Student: Which surface does the binder cover? The target is a two-component system response regulator from a Candidatus Omnitrophica bacterium, and the binder is an antibody Fv, numbered sequentially along each chain.

Target: MTDKKRILIVEDEKAMVDMLTIRLAKDGNYEIISAYDGQEGLQMAQKQNPDLIILDLMLPKLDGYKVCRMLKFSDIHKNIPIIIYSARTQEHDKKLAQECGADAYIPKTLGQSVLVDKIKKILSS

Starting binder: VH: QVQLQESGPGLVKPSETLSLTCTVSGSSSSYIEWHWVRQPPGKGLEGLGVISLTGYISYNSALMSRVTISKDNSKSQVSLKMSSLTAADTAVYYCARVSVPGFMDVWGQGTTVTVSS VL: DIQMTQSPSSLSASLGDRVTISCSASQGISNAVNWYQQKPDGTVKLLIYYASKLQSGVPSRFSGSGSGTDYTLTISSLQPEDIATYYCQQDLDSLPTFGGGTKLEIK

The predicted pose of the binder on its target:
Amino acid sequence: MTDKKRILIVEDEKAMVDMLTIRLAKDGNYEIISAYDGQEGLQMAQKQNPDLIILDLMLPKLDGYKVCRMLKFSDIHKNIPIIIYSARTQEHDKKLAQECGADAYIPKTLGQSVLVDKIKKILSS
Amino acid sequence: QVQLQESGPGLVKPSETLSLTCTVSGSSSSYIEWHWVRQPPGKGLEGLGVISLTGYISYNSALMSRVTISKDNSKSQVSLKMSSLTAADTAVYYCARVSVPGFMDVWGQGTTVTVSS
Amino acid sequence: DIQMTQSPSSLSASLGDRVTISCSASQGISNAVNWYQQKPDGTVKLLIYYASKLQSGVPSRFSGSGSGTDYTLTISSLQPEDIATYYCQQDLDSLPTFGGGTKLEIK
């Protein structure tokens, strides 16, 4: 069997996690793991070493900026691609995400197909 | 370079509400979160709470019924209110900031608050 | 809340000595630990963040290490200006807690 790419979804709304999981299962052969707050997301990223992280900004315990920054300061985990997938749409949010080291910023308003296409592009590198 | 300065009353009476502000000046570097920390005389540092850029607020569980943290981006200020003061609340109060692209790196000089009749 | 147990509470050492200060967390904290120096005048500055990253402007004699629940701050060669109280702090969740502090004096 071919290698599955492991995607971590960090999102506090279970319904959103479920919808993304279903969409990704239809569009590719991925192993989906999920975290529902920033503390869990950071710990799972470090322990499970995913191939890509989908990260919401508005998270309990640690917000997505802090999760992103902590992972990108790690010599071990800094190379894990991080896509910020957020309802926040202001230009300063995108700039701050870039400063924290995010590999992409996709507003939730652009829809899931934009996210799926970005995932494919990053993982096919 | 960003600079932080705490301000507020030095002496307050028991049962009153403490109100402190932290004013930010200097370079316009981005930030992720603000902290309030205190230190009673002869004791260690005690975190009071955090407010993040996204608006998430967390309070020290022992104090959360009495503490409110807020921010005002238009004034570049973060505020702490603490109600129902007792002598045990006598301390030096600090604000601190987590800056981007750096890490938690900027502390104010601290302001002394004495709670006495 | 995550509790940080710091040891020793005080320490005397000679100039040039290697000094090690320890912190233990009540649960794994995934390297989300910072170390601070508080000078006798009360000023506080960040030394180490994310367990082992040296803050800009901090002398290289300071280093941090550890994983899981156990973390250390090391001063490789003690200098006179290192008279201070040192604190660890967990930064894993938004309820930051500090260790009890280590007061460092020079013999």
């Amino acid at each position: 069997m071919t290698d599955k790419k492991r995607i971590l979804i960090v999102e506090d709304e279970k319904a959103m996690v479920d919808m993304l999981t279903i969409r990704l299962a239809k569009d590719g052969n991925y192993e989906i793991i999920s975290a529902y707050d920033g503390q869990e997301g950071l710990q799972m990223a470090q322990k499970q070493n995913p191939d890509l992280i989908i990260l919401d900004l508005m998270l309990p315990k640690l917000d997505g900026y802090k999760v992103c920054r902590m992972l990108k300061f790690s010599d071990i985990h800094k190379n894990i691609p991080i896509i910020i997938y957020s309802a926040r749409t202001q230009e300063h949010d995108k700039k701050l995400a870039q400063e924290c080291g995010a590999d992409a910023y996709i507003p939730k308003t652009l829809g899931q197909s934009v996210l799926v296409d970005k995932i494919k592009k990053i993982l096919s590198s | 370079q960003v600079q932080l300065q705490e301000s507020g009353p030095g002496l307050v009476k028991p049962s009153e509400t403490l109100s402190l502000t932290c004013t930010v000046s200097g370079s316009s570097s981005s930030y992720i979160e603000w902290h309030w920390v205190r230190q009673p005389p002869g004791k260690g540092l005690e975190g009071l709470g955090v407010i993040s850029l996204t608006g998430y607020i967390s309070y020290n569980s022992a104090l959360m019924s009495r503490v409110t943290i807020s921010k005002d981006n238009s004034k570049s200020q973060v505020s702490l209110k603490m109600s129902s003061l007792t002598a045990a609340d006598t301390a030096v109060y600090y604000c601190a900031r987590v800056s981007v692209p750096g890490f938690m790196d900027v502390w104010g000089q601290g302001t002394t608050v004495t709670v006495s009749s | 809340d995550i509790q940080m147990t710091q040891s020793p509470s005080s320490l005397s050492a000679s100039l040039g000595d290697r000094v090690t200060i320890s912190c233990s967390a009540s649960q794994g904290i995934s390297n989300a630990v910072n170390w601070y120096q508080q000078k006798p005048d009360g000023t506080v500055k960040l030394l180490i963040y994310y367990a082992s990253k040296l803050q800009s402007g901090v002398p290289s004699r300071f280093s941090g290490s550890g994983s899981g629940t156990d973390y250390t701050l090391t001063i490789s060669s003690l200098q006179p200006e290192d008279i201070a109280t040192y604190y660890c702090q967990q930064d894993l969740d938004s309820l930051p807690t500090f260790g009890g502090g280590t007061k460092l004096e020079i013999k």

Tutor: It covers a mostly helical face, with the target's K66, R69, M70 and F73 in the middle, flanked by Q39 to Q46, H92 to C100 and the L59 to D63 loop. All structures and binding changes here are computed, not measured.

Student: Heavy-chain V100 touches the target's L96, E99 and C100, and light-chain L92 touches Q39. Do heavy-chain V100I and light-chain L92F together reduce affinity?

Tutor: No, predicted affinity increases, making this mutant the best design so far. I100 keeps E99 and C100, while F92 hydrogen-bonds to Q39 through its backbone and lies against Q43. Larger hydrophobic side chains may fill the interface better, though either could be responsible.

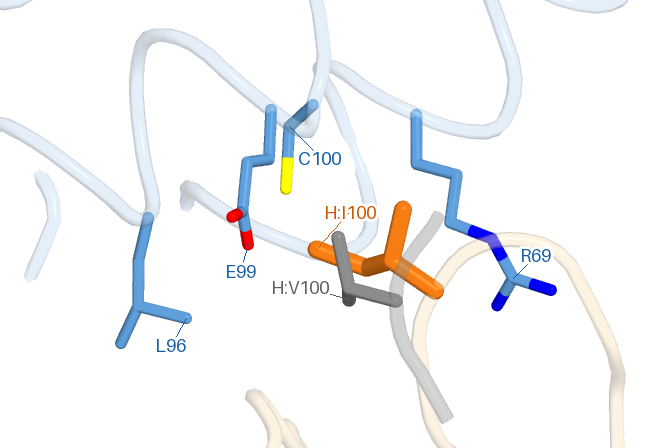
Heavy-chain V100I beside R69, L96, E99 and C100, with the old side chain gray, the new one orange and target residues blue. These views use one predicted model apiece and draw its polar contacts as dashes; the text goes by what most predictions agree on, which may be fewer bonds.

Student: Heavy-chain P101 makes a backbone hydrogen bond to the target's R69. How would binding shift with P101D?

Tutor: It would probably not shift, so P101 stays. Aspartate only grazes R69 and F73, forming no salt bridge, and the lost bond appears dispensable.

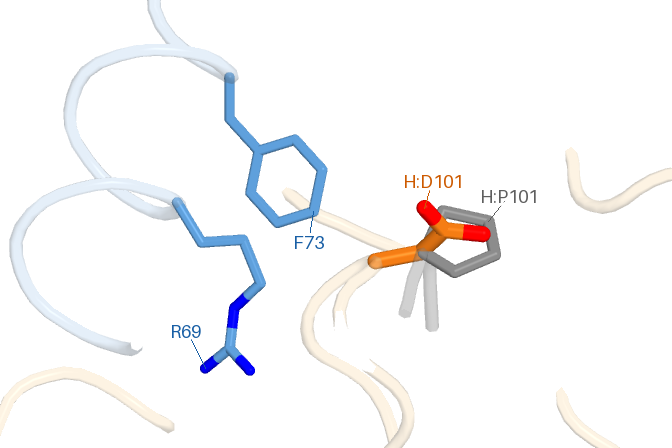
Heavy-chain P101D with the target's R69 and F73.

Student: Heavy-chain F103 contacts the target's M70 and F73, light-chain Y49 contacts F73, and light-chain F92 meets Q39 and Q43. In what direction, if any, would F103Y, Y49D and F92I move binding?

Tutor: Sharply downward, in the prediction. D49 gains a salt bridge to R69, but Y103 has no stable contact and I92 only brushes the target. Lost aromatic packing may outweigh the new charge pair.

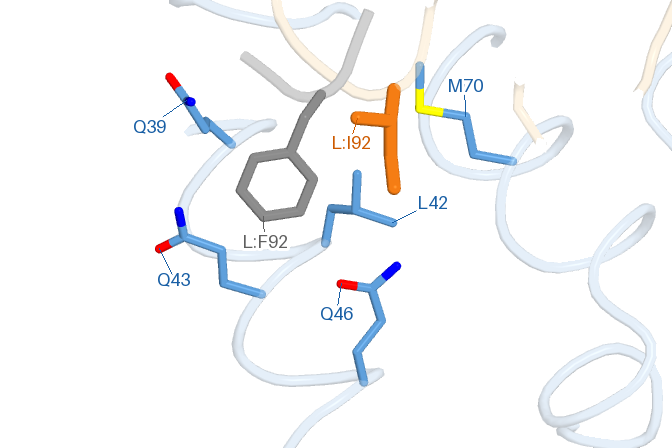
Light-chain F92I with the target's Q39, L42, Q43, Q46 and M70.

Student: Heavy-chain S30 hydrogen-bonds to the target's E99. What consequence does S30A have?

Tutor: Essentially none; predicted binding is unchanged, and S30 stays. Alanine lacks the hydroxyl and hardly reaches L96 or E99, so that bond probably contributes little.

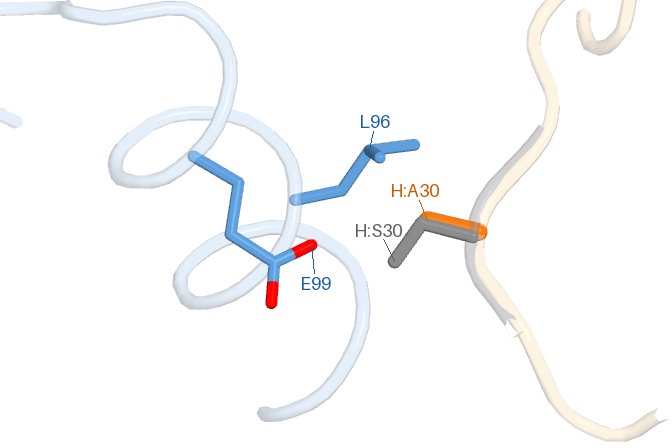
Heavy-chain S30A with the target's L96 and E99.

Student: In the light chain, Y49 touches the target's F73, D91 forms a salt bridge with K66, and F92 meets Q39 and Q43. Rate Y49W, D91M and F92L together: helps, hurts or neutral?

Tutor: Hurts, by the prediction. W49 still reaches F73, but M91 and L92 make only glancing contact. Losing the salt bridge, the ring at 92 or both could explain it.

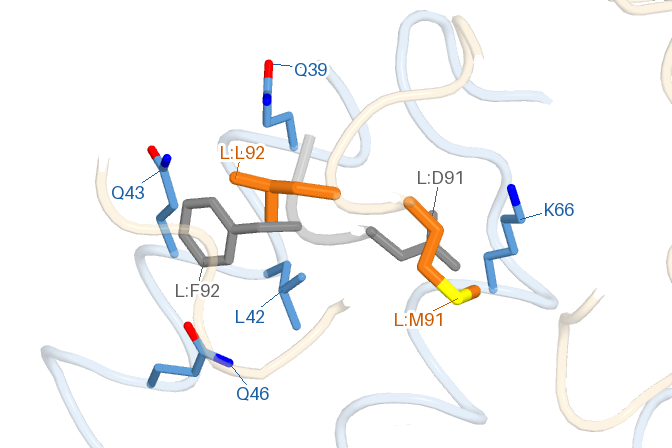
Light-chain F92L and D91M with the target's Q39, L42, Q43, Q46 and K66.

Student: Heavy-chain P101 bonds to the target's R69, heavy-chain F103 touches M70 and F73, and light-chain Y50 covers M70, F73 and S74. Is the effect of P101V, F103M and Y50K on affinity positive, negative or null?

Tutor: Negative, as modelled. V101 and K50 touch F73, while M103 finds no lasting partner. Removing two rings probably leaves this hydrophobic patch less well covered.

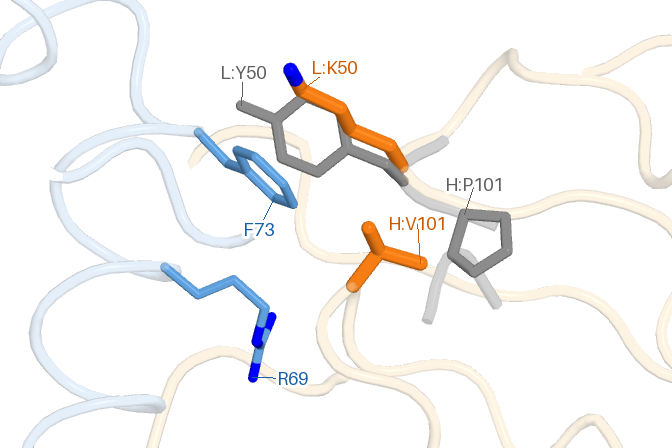
Light-chain Y50K and heavy-chain P101V near R69 and F73, with the old binder overlaid on the new pose.

Student: Heavy-chain Y56 lies against the target's M58, L59 and P60, light-chain S30 grazes Q46, and light-chain D91 pairs with K66. Do Y56P, S30R and D91Q reduce affinity?

Tutor: Yes, predicted affinity falls steeply. The binder cannot be placed reliably, so contacts offer no explanation. Proline might distort its loop, and glutamine lacks the charge to pair with K66.

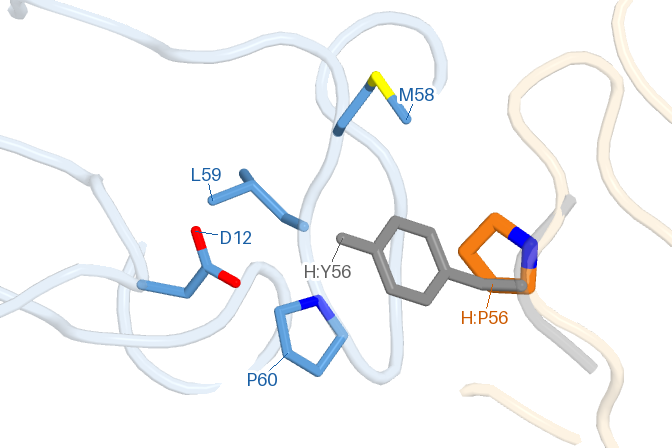
Heavy-chain Y56P with the target's D12, M58, L59 and P60.

Student: Heavy-chain P101 bonds to the target's R69, light-chain Y50 covers M70, F73 and S74, and light-chain D93 skims Q39 and L62. How would binding shift with P101L, Y50L and D93M?

Tutor: It would likely weaken greatly. Again the binder's placement is uncertain, so the cause is unclear, although this is another weaker mutant lacking Y50.

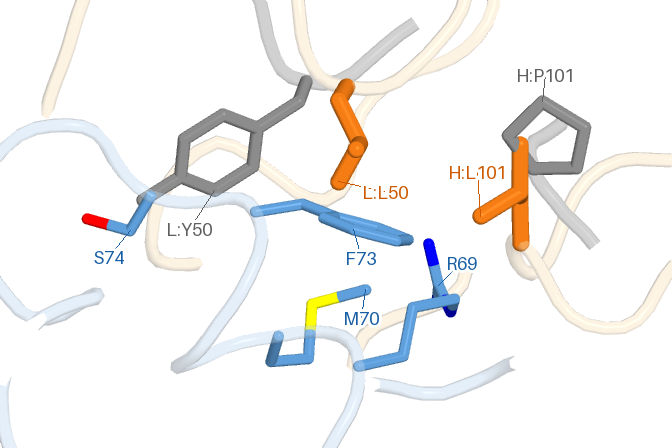
Light-chain Y50L and heavy-chain P101L with the target's R69, M70, F73 and S74.

Student: Heavy-chain F103 touches the target's M70 and F73. In what direction would F103Y alone move binding?

Tutor: Upward, the prediction says, and this becomes the best design so far. Y103 rests against K66 and hydrogen-bonds to it, plausibly because tyrosine adds a polar tip to the ring. The earlier decline with F103Y therefore probably came from its companions, light-chain Y49D and F92I.

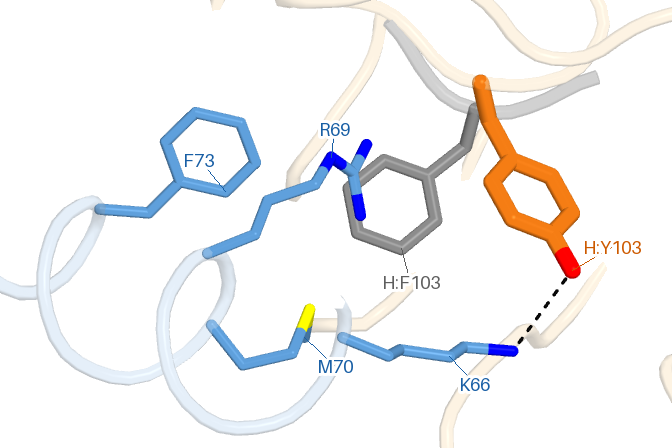
Heavy-chain F103Y with the target's K66, R69, M70 and F73.

Student: Heavy-chain G102 makes a backbone hydrogen bond to the target's R69, light-chain K53 touches F73, and light-chain S94 touches K61. What consequence do G102T, K53L and S94Y have?

Tutor: Predicted binding becomes stronger, and all three join the best design so far. T102 contacts M70 and F73, and L53 keeps F73. Y94 lies along P60 to D63, hydrogen-bonding to the backbone of L59, K61 and D63. That broad grip could explain the gain, but no substitution is isolated.

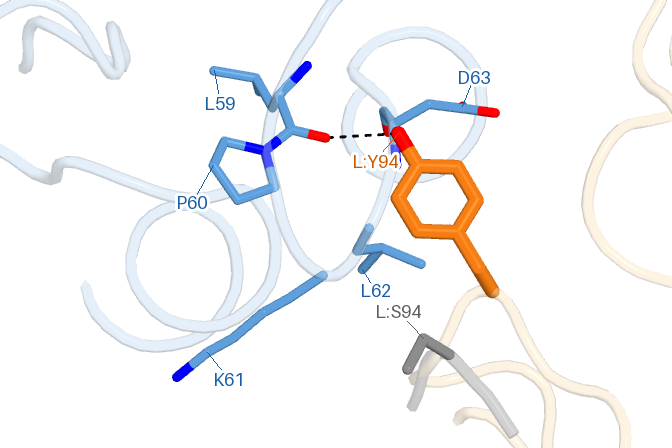
Light-chain S94Y with the target's L59, P60, K61, L62 and D63.

Student: Heavy-chain T54 now touches the target's R88, heavy-chain P101 touches K66, R69 and C100, and light-chain L53 touches F73. How do T54N, P101D and L53K rate?

Tutor: They are predicted to hurt. N54 meets M58 and bonds to the L57 backbone, D101 only skims F73, and K53 retains F73. Since P101D was neutral earlier, the other two are likelier causes, though the surroundings have changed.

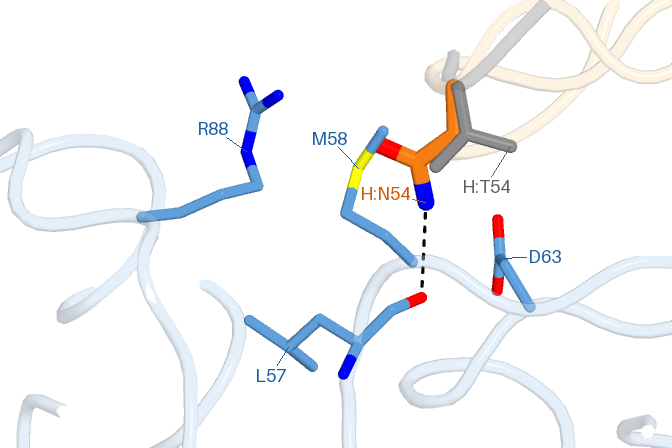
Heavy-chain T54N near L57, M58, D63 and R88, with the old binder overlaid on the new pose.

Student: Light-chain A32 sits against the target's M70. Is the effect of A32V positive, negative or null?

Tutor: Strongly negative, as computed. Valine still touches M70, while heavy-chain T54 loses R88, light-chain S30 loses L42, and light-chain D91 regains its bridge to K66. These changes hardly explain so large a drop; perhaps the branched side chain crowds a tight spot.

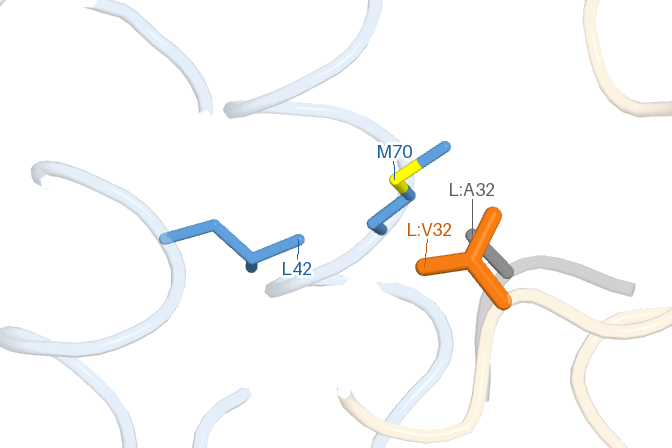
Light-chain A32V with the target's L42 and M70.

Student: Light-chain Y50 bonds to the target's Q46 and covers M70, F73 and S74, while light-chain Y94 holds the L59 to D63 loop. Do Y50R and Y94G reduce affinity?

Tutor: Yes, predicted affinity drops sharply. R50 keeps only F73, G94 scarcely reaches L62 and M70, and the binder shifts position. Losing two broad aromatic contacts probably unseats it.

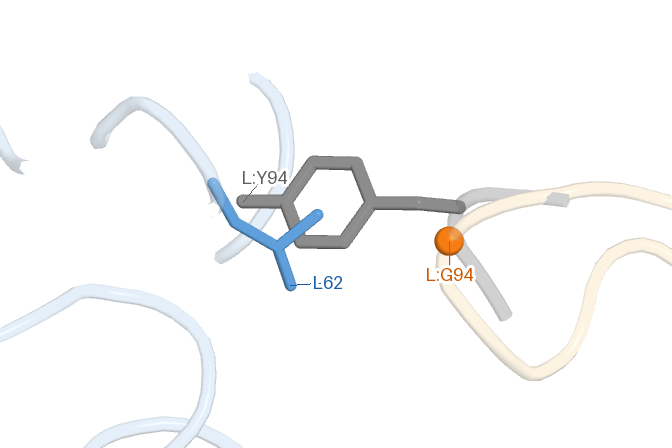
Light-chain Y94G near L62, with the old binder overlaid on the new pose.

Student: Heavy-chain S30 bonds to the target's E99, and heavy-chain P101 touches K66, R69 and C100. How would binding shift with S30N and P101D?

Tutor: It would probably hold steady, so neither is kept. Both new residues make only faint contact, but heavy-chain I32, T54 and Y56 pick up Y65, M58 and P60 respectively, which may compensate.

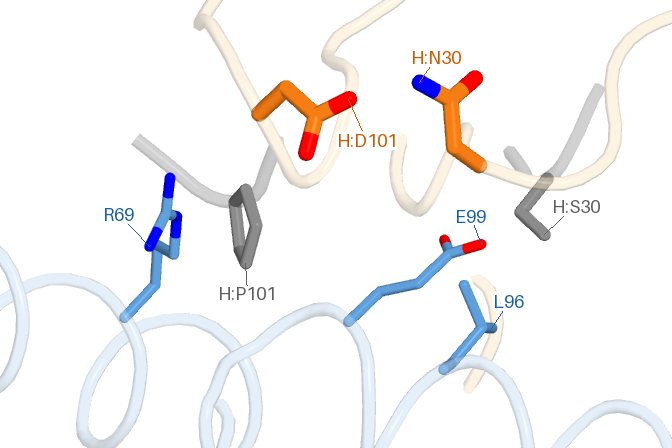
Heavy-chain P101D and S30N near R69, L96 and E99, with the old binder overlaid on the new pose.

Student: Heavy-chain S30 bonds to the target's E99, light-chain S30 meets L42 and Q46, and light-chain Y50 spans Q46, M70, F73 and S74. Which way would heavy-chain S30N with light-chain S30H and Y50L move binding?

Tutor: Downward, in the prediction. N30 hardly engages, and H30 keeps a bond to Q46. L50 touches R69, M70 and F73 but loses Q46 and S74, and light-chain Y49 slips off F73. Leucine may be a poor replacement for tyrosine's ring and hydroxyl.

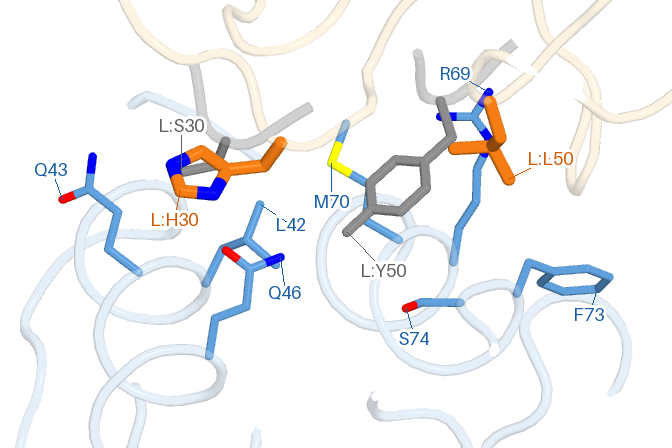
Light-chain Y50L and S30H with the target's L42, Q43, Q46, R69, M70, F73 and S74.

Student: Which design comes out best overall?

Tutor: The one carrying heavy-chain V100I, G102T and F103Y with light-chain K53L, L92F and S94Y. It is predicted to bind far better than the start, with a confidently modelled interface.

Its sequence: VH: QVQLQESGPGLVKPSETLSLTCTVSGSSSSYIEWHWVRQPPGKGLEGLGVISLTGYISYNSALMSRVTISKDNSKSQVSLKMSSLTAADTAVYYCARVSIPTYMDVWGQGTTVTVSS VL: DIQMTQSPSSLSASLGDRVTISCSASQGISNAVNWYQQKPDGTVKLLIYYASLLQSGVPSRFSGSGSGTDYTLTISSLQPEDIATYYCQQDFDYLPTFGGGTKLEIK

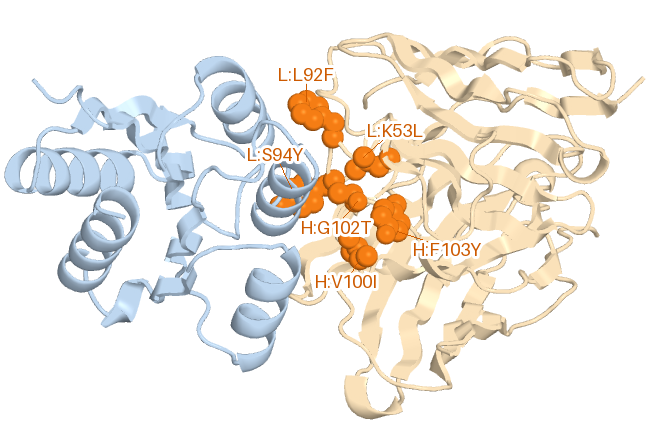
The final complex, with the target pale blue, the binder pale orange and side chains that differ from the start as orange spheres.

Student: What does this target want from a binder?

Tutor: The predictions favor covering its M70 and F73 with light-chain Y49, Y50 and L53 and heavy-chain T102, with heavy-chain I100 against R69. They also favor light-chain aromatics on the flanks: F92 near Q39 and Q43, and Y94 along the L59 to D63 loop. The target's K66 keeps an acidic partner in heavy-chain E33. Tyrosine beats phenylalanine at heavy-chain 103, although its K66 contact is not evident in the final complex.

Heavy-chain 30 tolerates alanine or asparagine, and heavy-chain 101 tolerates aspartate. Light-chain 32 should probably stay small. The predictions also argue against replacing light-chain Y50, D91, F92 or Y94, though that evidence comes from mutants with several substitutions at once.